The target is a bacterial ribosomal subunit interface protein.

Target sequence: MKIDITSRGFTPSSDLLELINSKLLKLDTFDKNISSIKVVLLKESRAEKVELIVQSKKNTYISKCYSSVFEKTMVKAIDNIKSQIQKGKSTY

Starting nanobody, numbered sequentially along the chain: QLQLVESGGGLVQAGGSMRLSCAASGSISDLLMGWHRQAPGKQRELVAAILEELTYYDDSVKGRFTISRDNTKNTVYLQMNSLKVEDTAVYYCARLASRGYGESYWGQGTQVTVSS

Predicted complex (target, then binder):
């Protein structure tokens, strides 16, 4: 599972990169077919935004979230992806 | 203490390619490793970083540069394609700071000069 991070208008800290890595690696337990995750980080004057694009064998999951800090925004975005994955498993 | 030695720099024409190497004195498999560069009169800037399967690239190099590593050789690489004059800098390999390690370590640097 590859994780590709892009930031726009700022350089992410080492702690932020490590947080993103640790949180996103856990998505493998929810969907074993995840091949890649693209992370777009945008820093604006009043918002720290995260877009997650999760590629799986059968699905693409997309989350766009905002909050005042990247750590909180990452949690919101990942929870949204987890919810989408879990809903996908509820058929049949 | 981890020692880092950069190599592979030199002179290249714009549009060309170059691969930098960073040999580490010990295991790097669980470390956040990266490349910084410093152009004349500029502050040192993070170019790319790698941790396990995670990669980060500065927007100015995305799509042109590729960071990779070989854990069996304790070596980090930076493949630089479609080089531009503005890529001219001293390139430094580093173990980036994290909560468990405190401070970044830096190699001696390798000069990359891109001529038009």

All structures and effects on binding are computed rather than measured, and reflect how a prediction model judges the interface.

The first round makes L54N in the binder's CDR2, where the leucine rests against target I3, I5 and N21. For binding to the target, the mutation is predicted to be very harmful. The variant cannot be placed reliably, probably because a polar amide is a poor partner for two isoleucines. The starting design remains the parent, the best design so far.

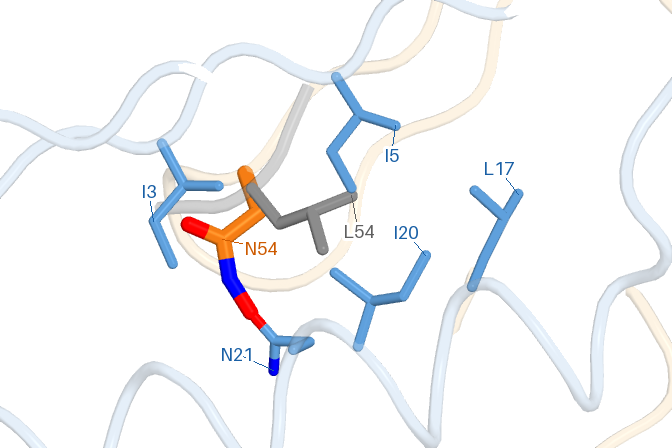
L54N is shown with the old side chain in gray, the new one in orange, and target residues including I3, I5 and N21 in blue. Each close-up shows one of several predicted models, with close polar atoms joined by dashes; the discussion ignores those that don't recur across predictions.

Round two makes Y56I, also in CDR2. The tyrosine lies against target I5, P12 and L17 and hydrogen-bonds to S7. For this variant, predicted binding strength shrinks sharply. No dependable pose emerges, and the likely cost is losing both the broad ring and its hydrogen-bonding group.

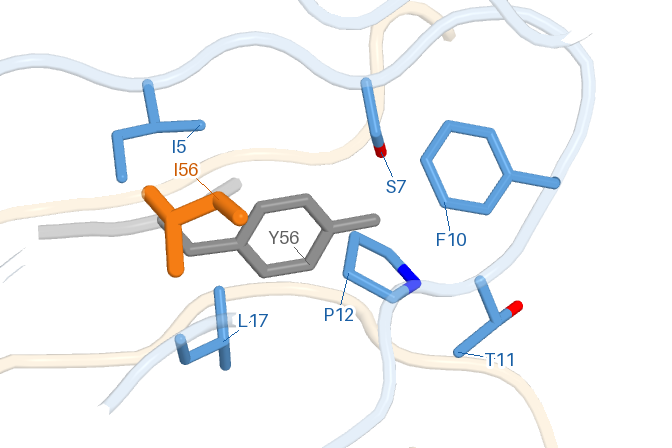
Y56I is shown with target I5, S7, P12 and L17.

Round three pairs L51H with A97S. Binder L51 touches the target helix at E18 and N21, while A97 in CDR3 makes a backbone hydrogen bond to target S14. With both introduced, modelled affinity falls steeply. The binder's placement becomes uncertain, and either increase in polarity could be responsible.

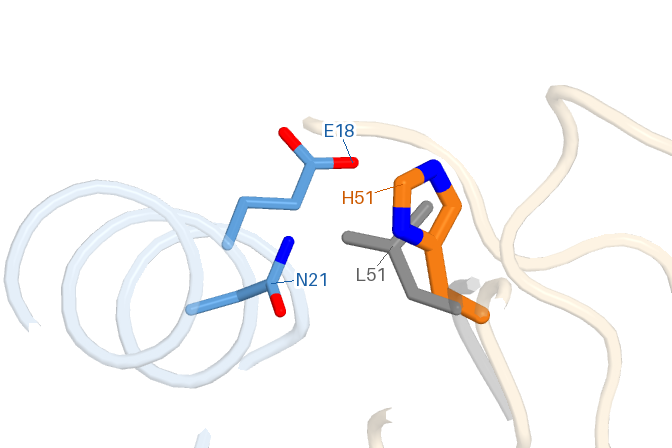
L51H is shown beside target E18 and N21.

Round four combines L54I and Y56F, at the two CDR2 residues that share target I5. If these mutations are made, the binder is expected to bind much worse. Conservative as they are, they leave no trustworthy pose. The altered branching at 54 or the missing hydroxyl for target S7 may matter, but the two are not separated.

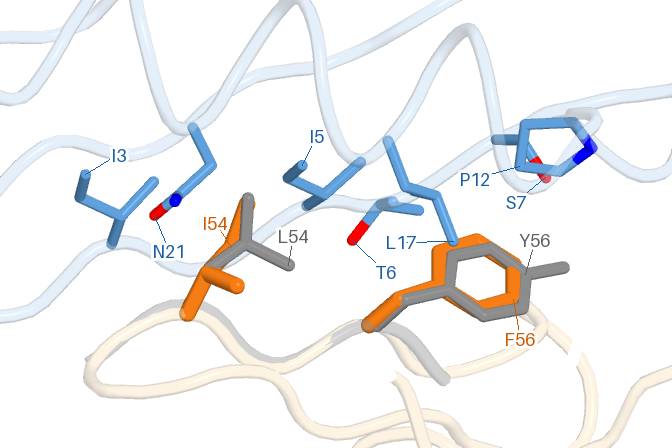
L54I and Y56F are shown with target I3, I5, S7 and P12.

Round five again replaces the leucine next to target I3 and the tyrosine next to target P12, now with L54I and Y56D. With these in place, the model suggests far weaker binding. It finds no convincing complex. A carboxylate would suit this nonpolar patch poorly, though L54I may contribute.

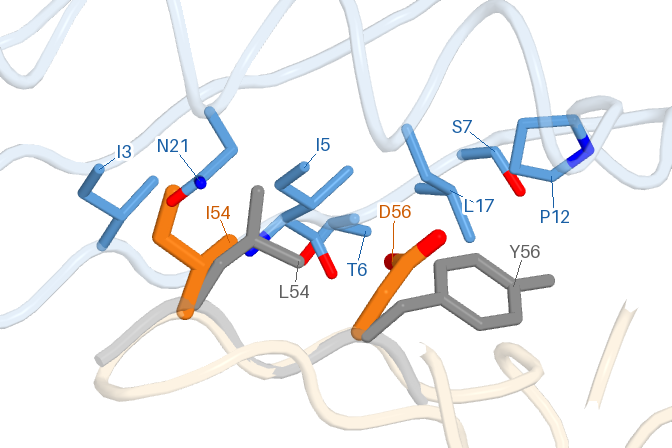
L54I and Y56D are laid onto the parent's pose near target I3, I5, P12 and L17.

Round six makes L32Y in CDR1, where the leucine meets the target helix at S14 and L17. The computed effect on binding is strongly harmful. The binder has no well-defined position, perhaps because the ring is too bulky for the space against the helix.

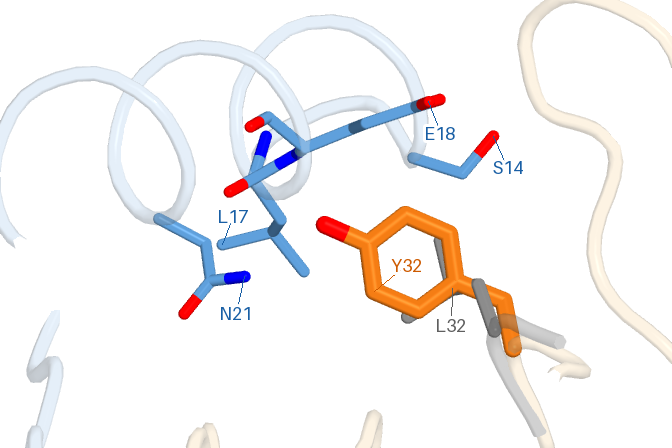
L32Y is shown with target S14, L17, E18 and N21.

Round seven changes the same contact with target S14 and L17 through L32K. Predicted binding strength drops greatly, again without a reliable pose. Lysine is flexible but brings a charge close to target L17, so the two substitutions together suggest a need for a nonpolar side chain of moderate size.

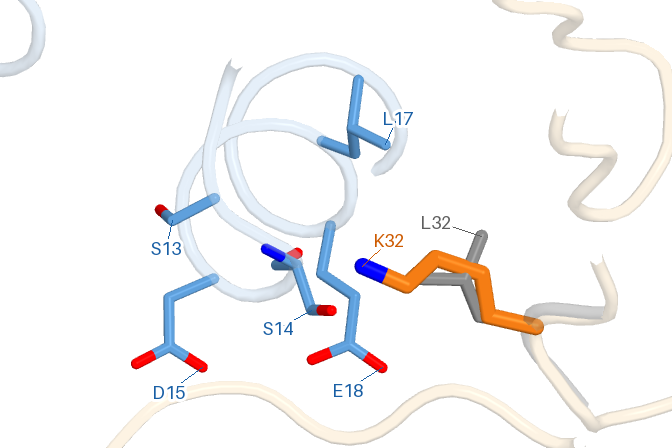
L32K is laid onto the parent's pose near target S14, D15 and L17.

Round eight makes R99D in CDR3, where the arginine only grazes target D15 and E18. With aspartate introduced, modelled affinity falls a long way. The pose is too uncertain to read, but repulsion from those two acidic residues is a reasonable explanation.

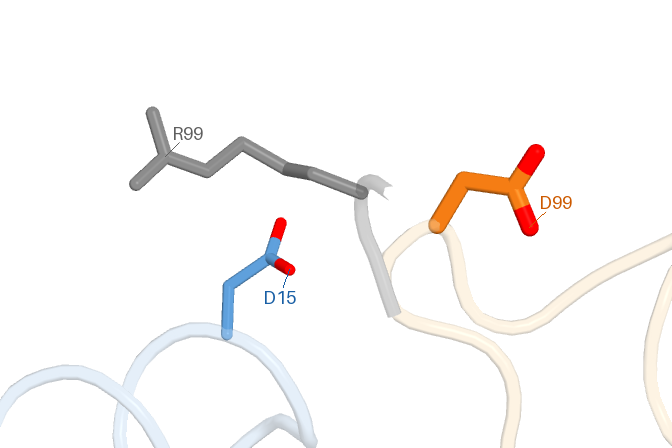
R99D is laid onto the parent's pose beside target D15.

Round nine combines S98T and G100R in CDR3. The serine hydrogen-bonds to target E18, and the glycine has no lasting target contact. If both are made, the binder is predicted to bind better, and this variant becomes the parent. T98 now packs against E18 in place of the hydrogen bond, while R100 finds no steady partner. The added methyl group may help, as may a positive charge near an acidic helix, but neither is tested alone here.

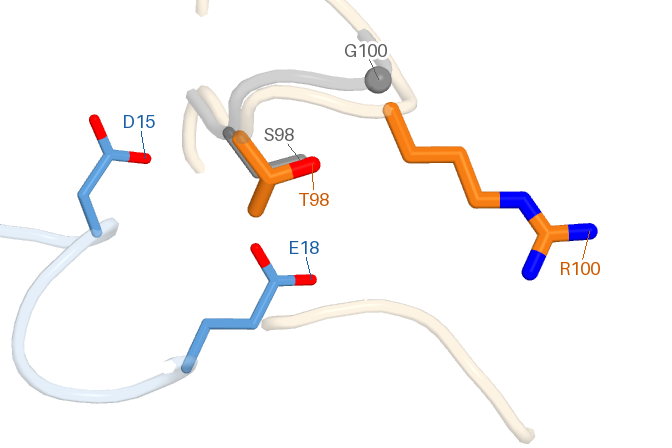
S98T and G100R are shown with target D15 and E18.

Round ten makes L51I and the reversion T98S. Both old residues touch target E18, and the leucine also reaches N21. With these in place, the binder plausibly binds about the same in the model, and the parent is kept. I51 retains only N21, and S98 just brushes E18. This hints that binder R100 mattered in round nine, although L51I could be masking a loss.

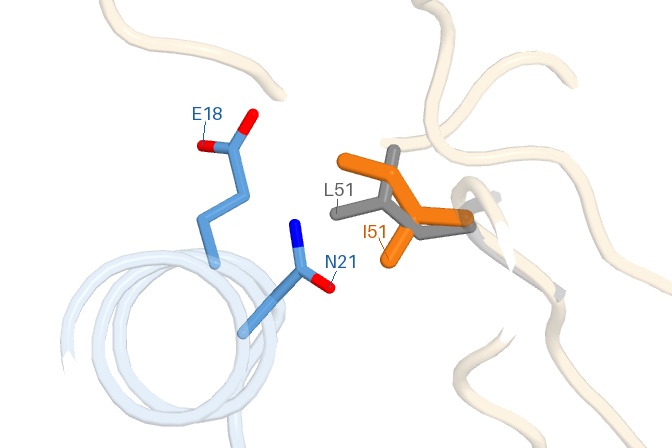
L51I is shown beside target E18 and N21.

Round eleven pairs E53A with Y56L. Binder E53 touches target M1 and pairs backbones with I3, while the tyrosine supplies the hydrogen bond to target S7. For binding, the pair is predicted to be very harmful. A53 keeps its backbone bond but loses M1, and L56 keeps target I5, P12 and L17 but loses S7. New backbone bonds from binder Y57 to target I5 and S7, and a contact from binder D59 to target T6, apparently cannot compensate.

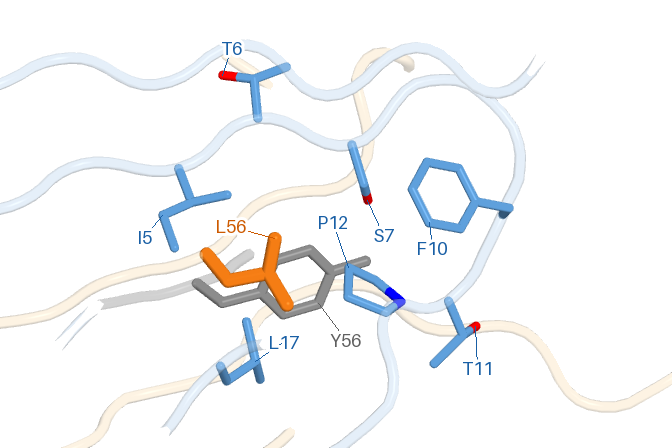
Y56L is shown with target I5, S7, P12 and L17.

Round twelve makes Y56W, replacing the ring that covers target I5, P12 and L17 and bonds to S7. For this variant, computed binding strength grows, and it becomes the parent. Tryptophan holds I5, P12 and the S7 hydrogen bond, and trades L17 for T11. The larger indole probably covers the target loop more fully while still offering a hydrogen-bond donor.

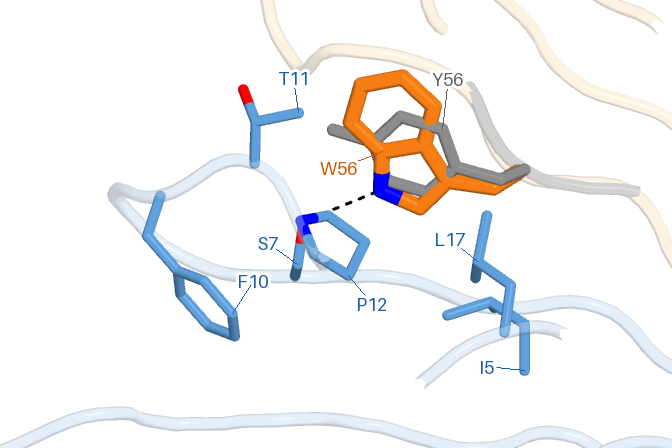
Y56W is shown with target I5, S7, T11, P12 and L17.

Round thirteen makes D30G in CDR1 and S104A in CDR3, where neither old residue steadily touches the target. With both introduced, predicted affinity rises, and both are carried forward. The new residues make no steady contact either, and binder E52 loses a hydrogen bond to target N21, so contacts do not explain the gain. Altered loop conformation or reduced negative charge are possibilities.

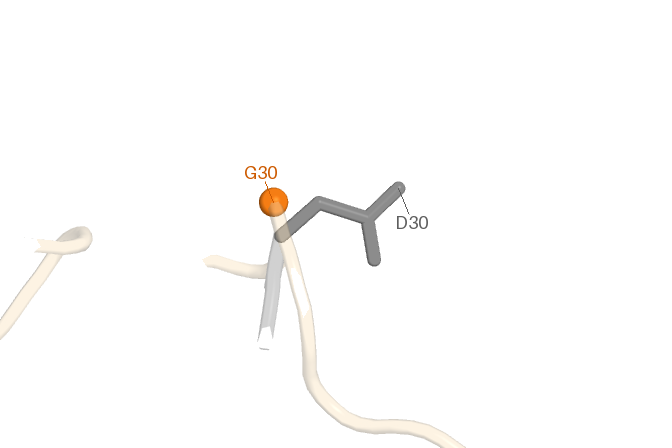
D30G is shown, with no target residue near enough to draw.

Round fourteen makes T98M, where the threonine now sits against target S14 and E18. If this mutation is made, the binder is expected to bind about equally well, and the parent stays. M98 touches only E18, and the backbone hydrogen bond of binder R99 moves from target D15 to E18. The loop seems able to accommodate a longer side chain.

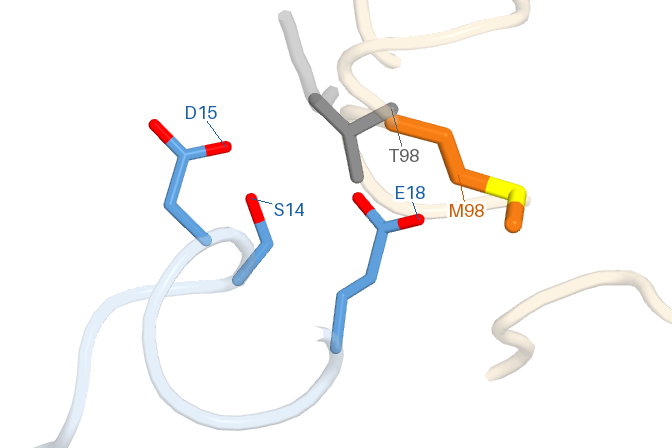
T98M is shown with target S14, D15 and E18.

Round fifteen combines T55L and W56M. Binder T55 pairs backbones with target I3 and I5, and the tryptophan engages target I5, S7, T11 and P12. With these in place, the model suggests weaker binding. L55 preserves the pairing, but M56 gives up S7 and T11 while picking up target L17. The binder's Y57 and D59 contacts from round eleven return, while its L51, E53 and R99 lose contacts with target E18, M1 and D15, respectively. Losing the indole is the likelier cause, though it is not isolated.

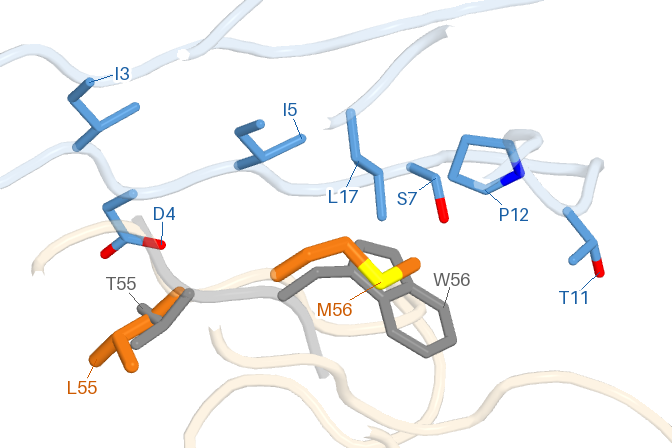
T55L and W56M are shown with target I3, I5, S7, T11 and P12.

Round sixteen makes E53Q and R99H. The glutamate contacts target M1 and I3, and the arginine now lies against target D15 with a salt bridge and a backbone hydrogen bond. For predicted binding, the pair is essentially inconsequential, and the parent is retained. Q53 keeps both contacts, while H99 keeps only the backbone bond. Neither charge appears essential, which fits repulsion as the problem with R99D.

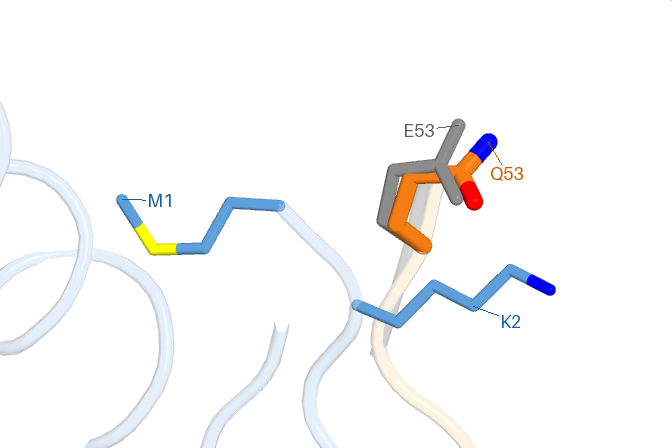
E53Q is shown beside target M1 and K2.

Round seventeen pairs L32H, at the contact with target S14 and L17, with T55F, at the backbone pairing with target I3 and I5. For this variant, modelled binding strength shrinks greatly. Both positions keep those partners, F55 adds target K2, and binder L54 gains target L17, while binder E53 loses target M1. These shifts hardly explain so large a drop. A polar ring at 32 would fit the earlier losses there, but T55F may share the blame.

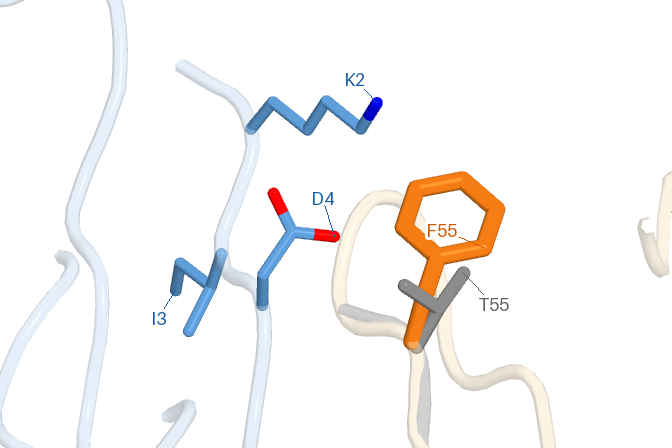
T55F is shown with target K2, I3 and D4.

The best design is the parent from round thirteen. It carries D30G, Y56W, S98T, G100R and S104A, has a confidently modelled interface, and is predicted to bind far better than the start.

Final sequence: QLQLVESGGGLVQAGGSMRLSCAASGSISGLLMGWHRQAPGKQRELVAAILEELTWYDDSVKGRFTISRDNTKNTVYLQMNSLKVEDTAVYYCARLATRRYGEAYWGQGTQVTVSS

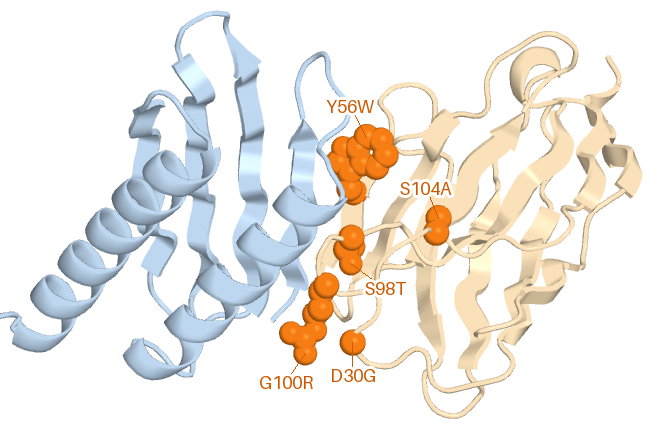
The whole final complex is shown with the target in pale blue, the binder in pale orange, and side chains that differ from the start as orange spheres.

The predictions favor a binder whose CDR2 pairs with the target strand at I3 and I5 through the backbones of positions 53 and 55. Beside that pairing, they favor leucine at 54 and an aromatic hydrogen-bond donor at 56, with tryptophan ahead of tyrosine. Binder L32 and L51 supply moderately sized nonpolar surfaces against the target helix. In the framework, L46 meets target T11 and K62 engages target D4 and T6, though neither is varied.

CDR3 runs along target S14, D15 and E18 and looks more permissive, accepting threonine or methionine at 98 and, in paired mutations, serine at 98 or histidine at 99. The predictions also favor keeping binder T98 with R100 and G30 with A104, although their individual shares are unresolved. On the binder, they argue against aspartate at 99, a bulky or charged residue at 32, a polar one at 54, and side chains at 56 that give up the ring or its hydrogen bond to target S7.